The target is a fungal peptidylprolyl isomerase.

Target sequence: MGVTKQILKPGNGVDSPKKGDEVAMHYTGWLYNPNQPENKGDKFDSSHDRGQPLRSAIGMGRLIRGWDEGVPQMTVGEEALLTITGDYAYGERGFPGLIPPNATLLFHVQLVAINGKTA

Starting minibinder sequence: NKYKYKYKVPLKEGSKEMIEFVKKMDKLDDEIEEELKNVDELGMGIFDLYQEYERRADEINKQFQ

Predicted structure:
Amino acid sequence: MGVTKQILKPGNGVDSPKKGDEVAMHYTGWLYNPNQPENKGDKFDSSHDRGQPLRSAIGMGRLIRGWDEGVPQMTVGEEALLTITGDYAYGERGFPGLIPPNATLLFHVQLVAINGKTA
Amino acid sequence: NKYKYKYKVPLKEGSKEMIEFVKKMDKLDDEIEEELKNVDELGMGIFDLYQEYERRADEINKQFQ
Repeated sequence: MGVTKQILKPGNGVDSPKKGDEVAMHYTGWLYNPNQPENKGDKFDSSHDRGQPLRSAIGMGRLIRGWDEGVPQMTVGEEALLTITGDYAYGERGFPGLIPPNATLLFHVQLVAINGKTA
Repeated sequence: NKYKYKYKVPLKEGSKEMIEFVKKMDKLDDEIEEELKNVDELGMGIFDLYQEYERRADEINKQFQ
């Protein structure tokens, strides 16, 4: 289990992404830190800071594994908290300047659209 | 050496080959950090950049097998 999902706001309950679908996602990512409120360590990225959602094919290895496995469990309109272990994220290498090695990550995610269709 | 837990290279600590490997990996990490500053604001560049980082790191690792 490299990714766990906690629903924060239910989606439409019926429309989930399939492998290869384009998803539009708003998200904020933090380093996981259990010594901080809500386990939120340093914020490392947010689509909200850029003013538009991330758009990408899902389930195709274009994102981190935790997203490719966690996001297909969501339905359109859903907001969720994903906790993703390092091996399902950026692994032993990390991401220089952004993610330390073996970091567990916490993402607040919102599935805005699948193939351009909103809730 | 921050790379000894990340990569499975058959090199002795302090050897000429290990020093060269670390230098190439440090250079790659510096390049990625600089490229990260210029990633497209759509966010796809961050994930695409990570895939490229892995590819370049694997190429370096192969040189020292």

All structures and outcomes described here are computed predictions, and none rests on a binding measurement.

## Candidate 1

With p.Glu33His and p.Leu49Phe, the binder is predicted to bind more weakly than the starting design, which remains the parent. In the parent, Glu33 in helix 1 lies against target Pro96 and Gly97, and Leu49 in helix 2 meets Phe95 of the same target loop. The candidate cannot be placed reliably on the target. The new rings may fit poorly around this loop, but their effects cannot be separated.

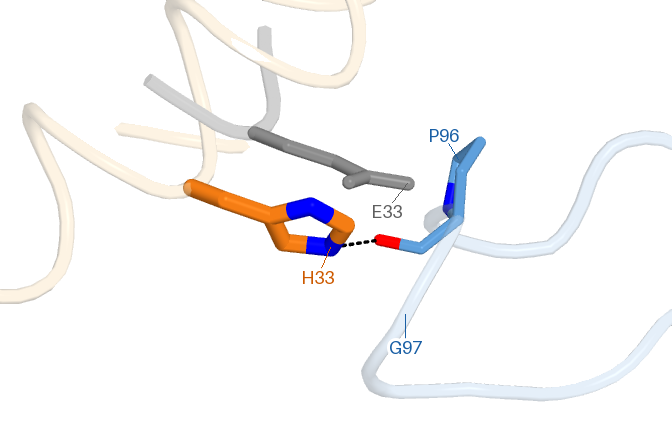
Binder p.Glu33His beside target Pro96 and Gly97, with the old side chain in gray, the new one in orange and target residues in blue. In every panel, a dashed line is a polar contact in that particular model; the text counts only contacts that most of the models share.

## Candidate 2

The pair p.Gly43Leu and p.Tyr50Leu weakens predicted binding and is not kept. Binder Gly43, in the loop between the helices, only grazes target Arg50 and Leu54. Binder Tyr50, in helix 2, rests against target Tyr90 and Phe95 and hydrogen-bonds to the Tyr90 backbone. No dependable arrangement emerges for the candidate. Leucine lacks tyrosine's ring and hydroxyl, which could explain the result, although replacing the flexible glycine may also matter.

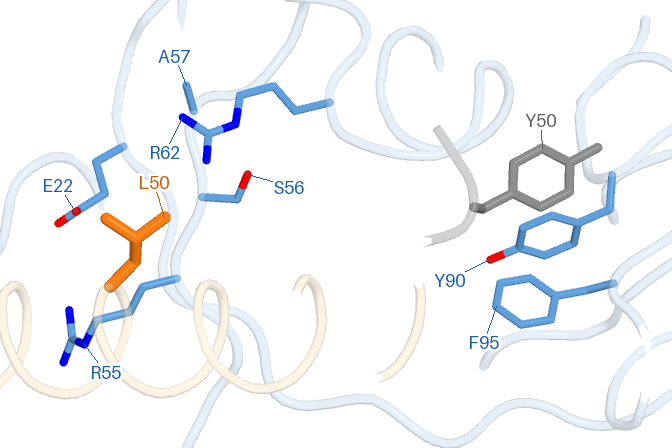
Binder p.Tyr50Leu, with the candidate laid onto the parent's pose and target residues including Arg62, Tyr90 and Phe95.

## Candidate 3

Carrying p.Tyr5Lys and p.Tyr50His, this candidate is predicted to bind about as tightly as the parent, which is retained. Position 5, in the binder's N-terminal loop, loses a marginal contact with target Glu92. His50 still meets target Tyr90 and Phe95 but makes no backbone hydrogen bond, suggesting that a flat ring matters more here than that bond. Other changes may offset one another: binder Ile46 gains contacts with target Asp45, Tyr90 and Ile99, while binder Ile32, Met44 and Gln51 lose interactions.

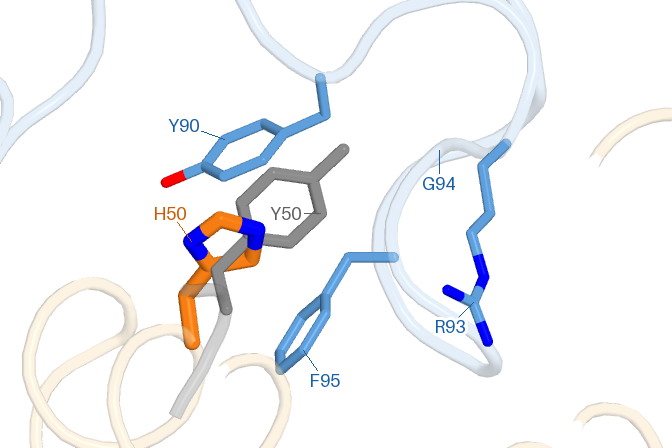
Binder p.Tyr50His with target Tyr90, Arg93, Gly94 and Phe95.

## Candidate 4

The single mutation p.Tyr50Arg gives a binder predicted to bind more weakly, so the parent stands. The tyrosine's fit against target Tyr90 and Phe95 gives way to an uncertain placement of the whole binder. A flexible, charged side chain seems a poor substitute for a ring on this aromatic surface, and the nearby target Arg93 may repel it.

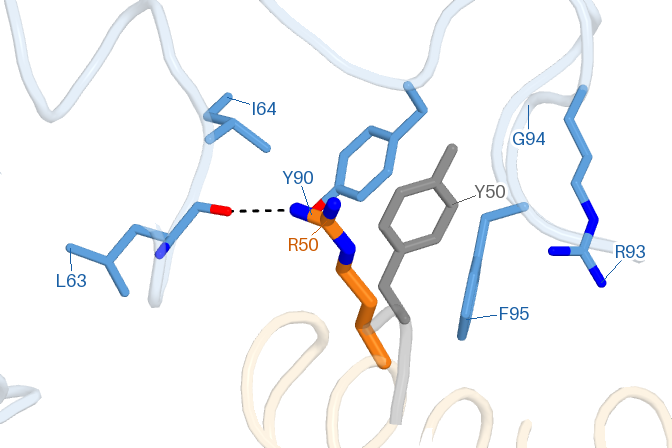
Binder p.Tyr50Arg among target residues including Tyr90, Arg93 and Phe95.

## Candidate 5

Predicted binding is essentially unchanged by p.Tyr7Phe and p.Glu54Arg, and neither is carried forward. In the parent, loop residue Tyr7 leans on target Arg93, which Glu54 in helix 2 only brushes. Neither replacement holds a steady contact with the target, so these interactions appear dispensable.

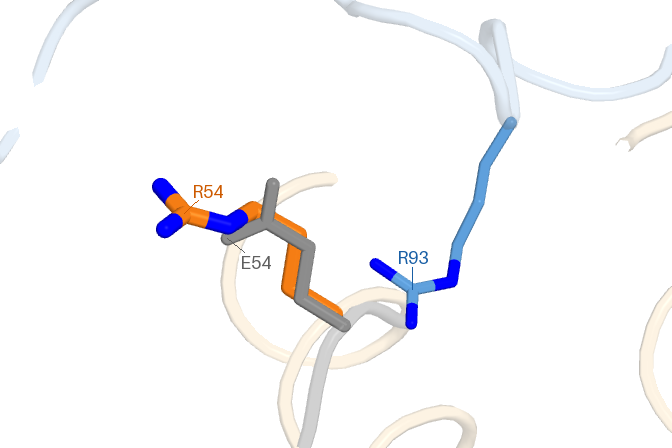
Binder p.Glu54Arg with target Arg93.

## Candidate 6

With p.Gly45Thr alone, the binder is predicted to bind far more tightly, and it becomes the parent. Gly45, in the loop just before helix 2, has no stable contact with the target. Threonine settles against target Leu54, while binder Met44 gives up its contact with that residue. The small branched side chain offers the leucine a nonpolar surface. It may also stiffen the loop and cap the start of helix 2, which would help explain so large a gain from a modest exchange of contacts.

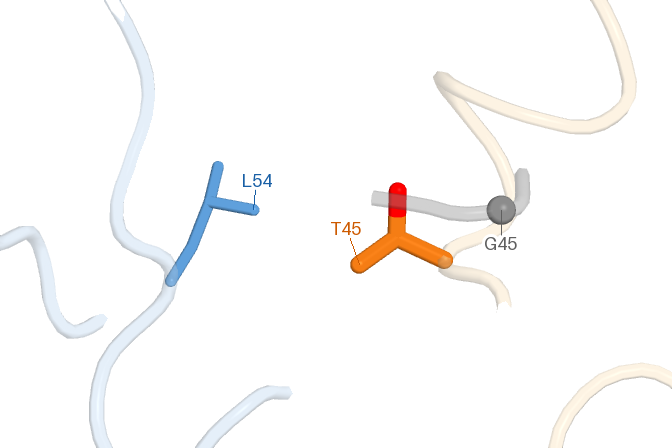
Binder p.Gly45Thr with target Leu54.

## Candidate 7

Together, p.Phe47Met and p.Tyr53Ile make predicted binding far weaker, and both are dropped. In helix 2 of the parent, Phe47 occupies a hydrophobic pocket formed by target Tyr27, Leu54, Leu63 and Trp67, and Tyr53 lies against target Arg93 and Pro96. The candidate has no trustworthy binding pose. Nonaromatic side chains probably fail to reproduce the broad surfaces of these rings, though either mutation could be responsible.

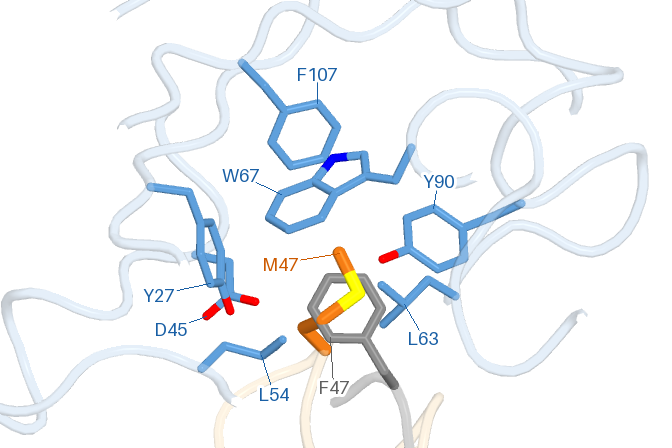
Binder p.Phe47Met with target residues including Tyr27, Leu54, Leu63 and Trp67.

## Candidate 8

The candidate bearing p.Tyr5Ala and p.Glu54Ala is predicted to bind much as the parent does and does not replace it. Binder position 5 skims target Glu92 with either side chain. Binder Glu54 forms a salt bridge with target Arg93 in this parent, whereas alanine hardly reaches it. That charge pair apparently adds little, as is common for salt bridges that compete with water.

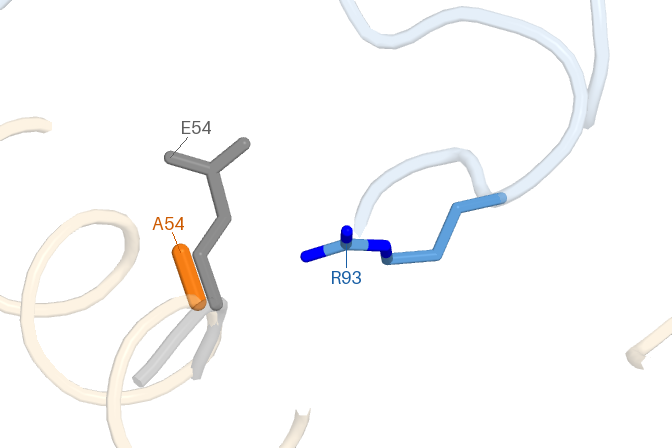
Binder p.Glu54Ala with target Arg93.

## Candidate 9

Combining p.Gln51Leu and p.Ala57Ile in helix 2 yields a binder predicted to bind more tightly, and both pass into the new parent. Leu51 keeps glutamine's contact with target Arg62 but gives up its hydrogen bond to the backbone of target Gly61. Ile57 presses against target Arg93, which alanine scarcely touched, while binder Tyr7 loses a hydrogen bond to that arginine. Nonpolar packing along the arginines' long side chains may outweigh the lost bonds, but neither mutation can be credited alone.

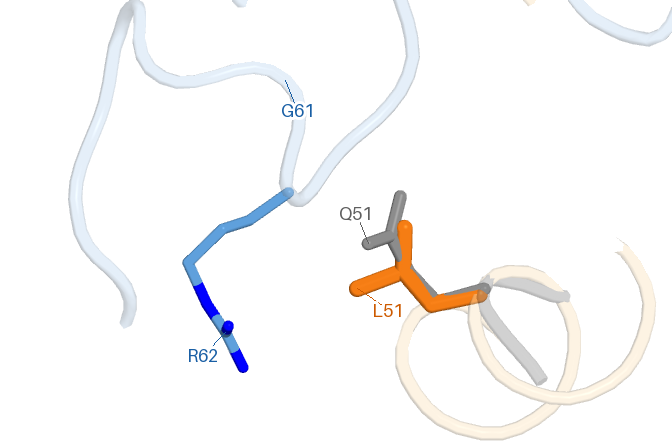
Binder p.Gln51Leu with target Gly61 and Arg62.

## Candidate 10

After p.Lys4Arg and p.Phe47Asn, the binder is predicted to bind far more weakly, and the parent is kept. Binder loop position 4 makes no lasting contact in either form. Asn47 hydrogen-bonds to the backbone of target Arg62 but loses phenylalanine's packing with target Tyr27, Leu54, Leu63 and Trp67. Binder Ile46 also parts from target Phe44. The likely cause is that a small polar side chain leaves the hydrophobic pocket unfilled.

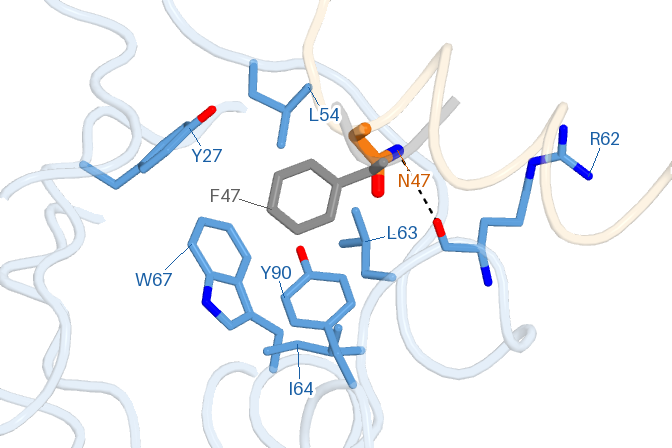
Binder p.Phe47Asn with target residues including Tyr27, Leu54, Arg62 and Trp67.

## Candidate 11

The mutations p.Lys4Met and p.Phe47Tyr lead to much weaker predicted binding and are set aside. Binder position 4 again stays out of the interface. Tyr47 keeps contact with target Leu63 but trades Tyr27, Leu54 and Trp67 for Arg62, Ile64 and Tyr90. This shift suggests that the pocket does not accept the added hydroxyl.

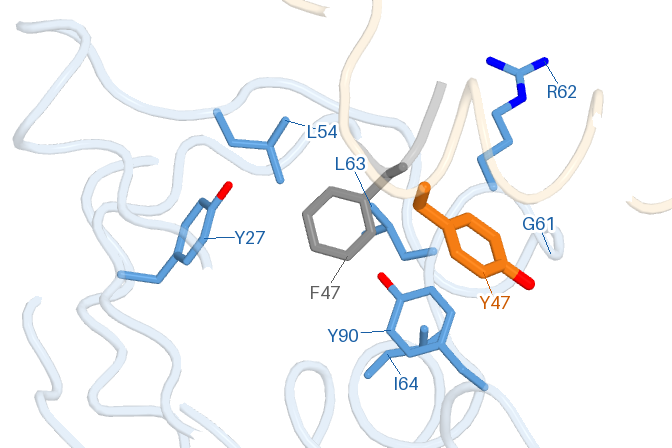
Binder p.Phe47Tyr with target residues including Tyr27, Leu63, Ile64 and Tyr90.

## Candidate 12

On its own, p.Tyr5Met leaves predicted binding about the same, and the parent stays. Binder Tyr5 grazes target Arg93, and methionine touches target Glu92 just as lightly. Neither side chain appears to contribute much at this edge of the interface.

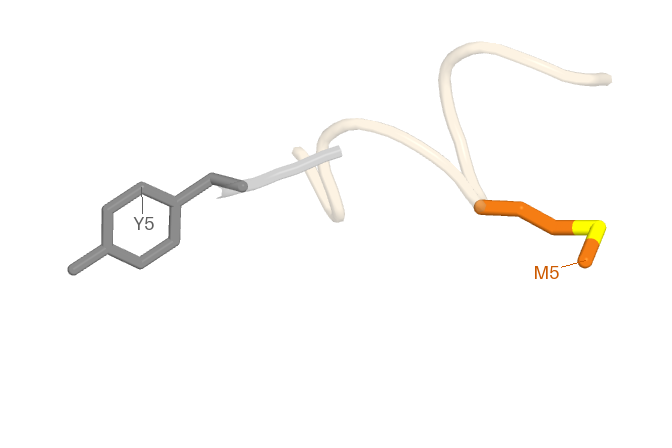
Binder p.Tyr5Met, with the parent laid onto the new pose and no target residue close enough to be drawn.

## Candidate 13

A binder with p.Lys4Glu and p.Glu33Arg is predicted to bind comparably to the parent and is not adopted. Binder position 4 still has no steady partner, and Arg33 lies against target Pro96 and Gly97 as glutamate did. Since the contact survives a charge reversal, it probably depends on the side chain's aliphatic stem.

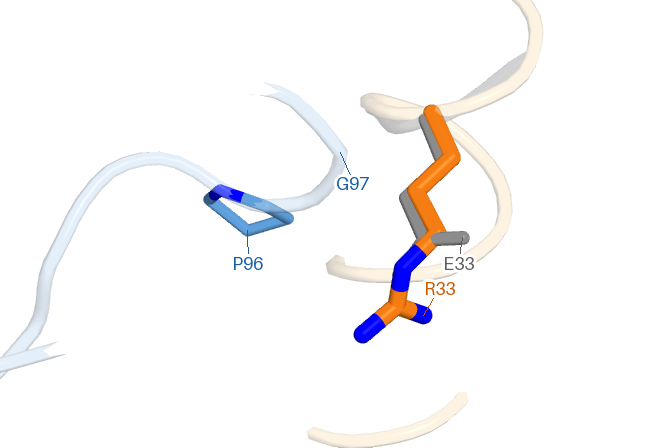
Binder p.Glu33Arg with target Pro96 and Gly97.

## Candidate 14

With p.Tyr5Glu and p.Tyr7Pro in the N-terminal loop, the candidate is predicted to bind more tightly and takes over as the parent. Glu5 turns a glancing contact with target Arg93 into a salt bridge. Binder position 7 has no steady contact before or after, but binder Tyr3 now rests on target Glu92 and Arg93. Charge pairing and a loop stiffened by proline could both help, and their shares are unresolved.

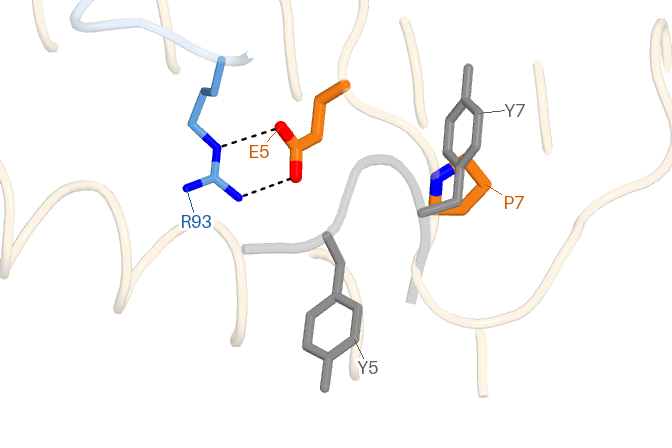
Binder p.Tyr5Glu and p.Tyr7Pro near target Arg93, with the previous parent laid onto the new pose.

## Candidate 15

Made alone, p.Phe47Tyr produces a binder predicted to bind far more weakly, so Phe47 is retained. As in candidate 11, the ring leaves target Tyr27, Leu54 and Trp67 for Arg62, Ile64 and Tyr90. Binder Ile46 loses target Phe44, and binder Tyr50 loses its hydrogen bond to the backbone of target Gly94. Here the loss traces to the added hydroxyl, which is presumably too polar or too bulky for the pocket and so disturbs neighbouring contacts.

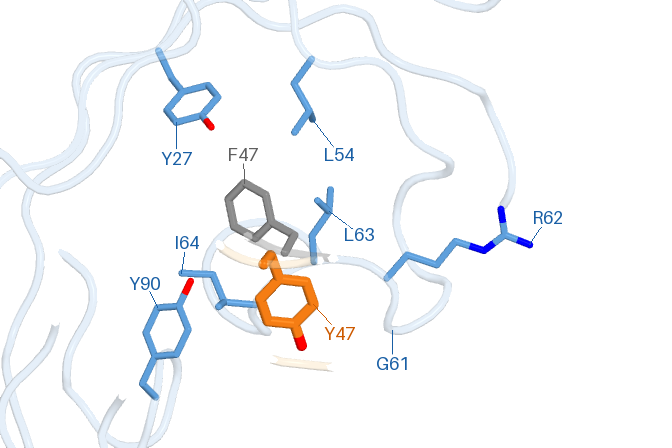
Binder p.Phe47Tyr with target residues including Tyr27, Leu54, Arg62 and Ile64.

## Candidate 16

No appreciable change in predicted binding follows p.Asp40Glu and p.Leu51Ile, and the parent is unchanged. Either acidic residue at binder position 40, in helix 1, lies against target Arg50, and Ile51 meets target Arg62 as leucine did. Both mutations preserve the chemistry, and these sites seem to tolerate small differences in shape.

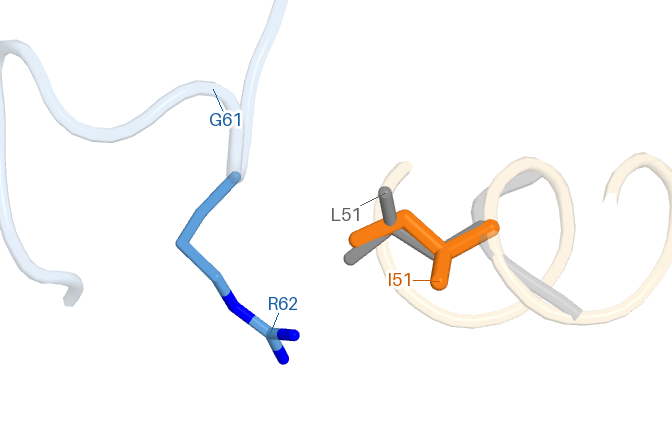
Binder p.Leu51Ile with target Gly61 and Arg62.

## Candidate 17

The combination of p.Ile46Trp and p.Leu51Met is predicted to bind much more weakly and is discarded. In the parent, Ile46 fits among target Phe44, Asp45, Phe95 and Leu98, and Leu51 contacts target Arg62. The candidate's position on the target is too uncertain for new contacts to be assigned. Tryptophan is plausibly too large for the isoleucine's site, although a contribution from methionine cannot be excluded.

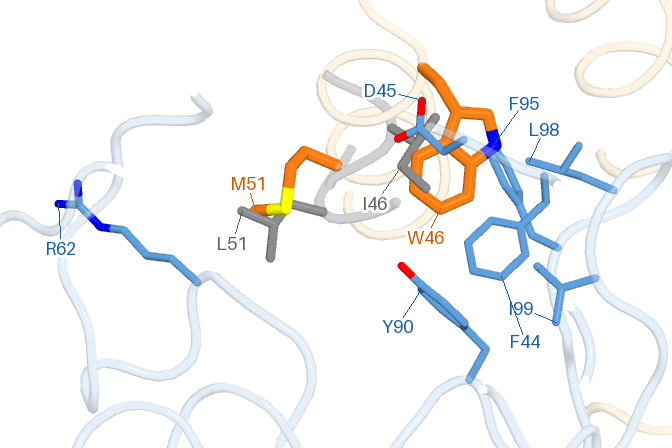
Binder p.Ile46Trp and p.Leu51Met with target residues including Phe44, Asp45, Arg62, Phe95 and Leu98.

## Candidate 18

Introducing p.Tyr3Gln and p.Glu54Gln weakens predicted binding, leaving the parent in place. Gln3 loses tyrosine's packing against target Glu92 and Arg93, and Gln54 loses a faint contact with Arg93. Binder Asp29 and Tyr53 gain polar interactions with that arginine, but binder Asp48 loses its salt bridge to target Arg62, and binder Ile46 separates from target Phe95. Earlier candidates tolerated changes at binder position 54, so the loss of Tyr3 is the likelier cause, though it is not tested alone.

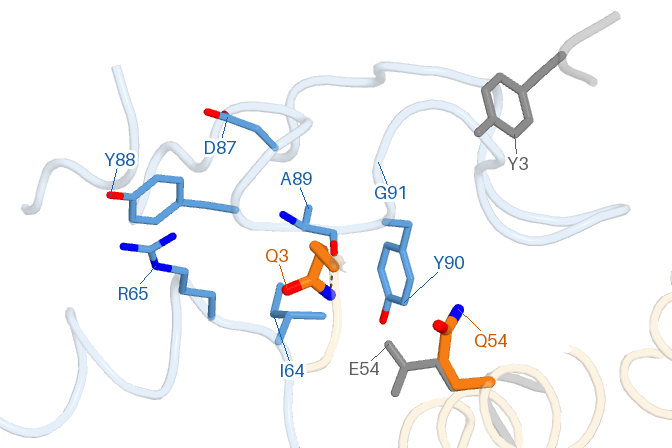
Binder p.Tyr3Gln and p.Glu54Gln, with the parent laid onto the new pose and target residues including Ile64, Arg65 and Tyr90.

## Final design and predicted preferences

The best design overall is candidate 14, which carries p.Tyr5Glu, p.Tyr7Pro, p.Gly45Thr, p.Gln51Leu and p.Ala57Ile. It is predicted to bind far more tightly than the starting design, and its interface is modelled with confidence.

Final sequence: NKYKEKPKVPLKEGSKEMIEFVKKMDKLDDEIEEELKNVDELGMTIFDLYLEYERRIDEINKQFQ

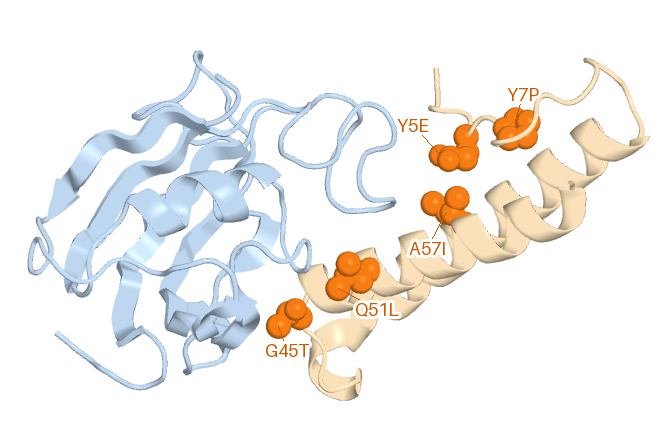
The final complex, with the target in pale blue, the binder in pale orange and side chains that differ from the start as orange spheres.

The predictions favor a hydrophobic anchor at the start of binder helix 2. Phe47 fills the pocket of target Tyr27, Leu54, Leu63 and Trp67, and the compact Ile46 fits among target Phe44, Phe95 and Leu98. Just before them, threonine at position 45 reaches target Leu54 and is strongly preferred to glycine. Binder position 50 appears to need a ring against target Tyr90 and Phe95, while binder Ile32, Leu36, Leu49 and Tyr53 cover the target loop around Phe95 and Pro96.

Around this anchor, the favored designs place aliphatic side chains at binder positions 51 and 57 against target Arg62 and Arg93, respectively. They also combine Glu5 and Pro7 in a loop that brings a negative charge and the Tyr3 ring to target Arg93. Binder positions 4 and 54 appear permissive.

The predictions most clearly disfavor tyrosine at binder position 47 and arginine at position 50. On the less direct evidence of paired mutations, they also argue against asparagine or methionine at 47, tryptophan at 46, leucine at 50 and removal of the ring at position 3.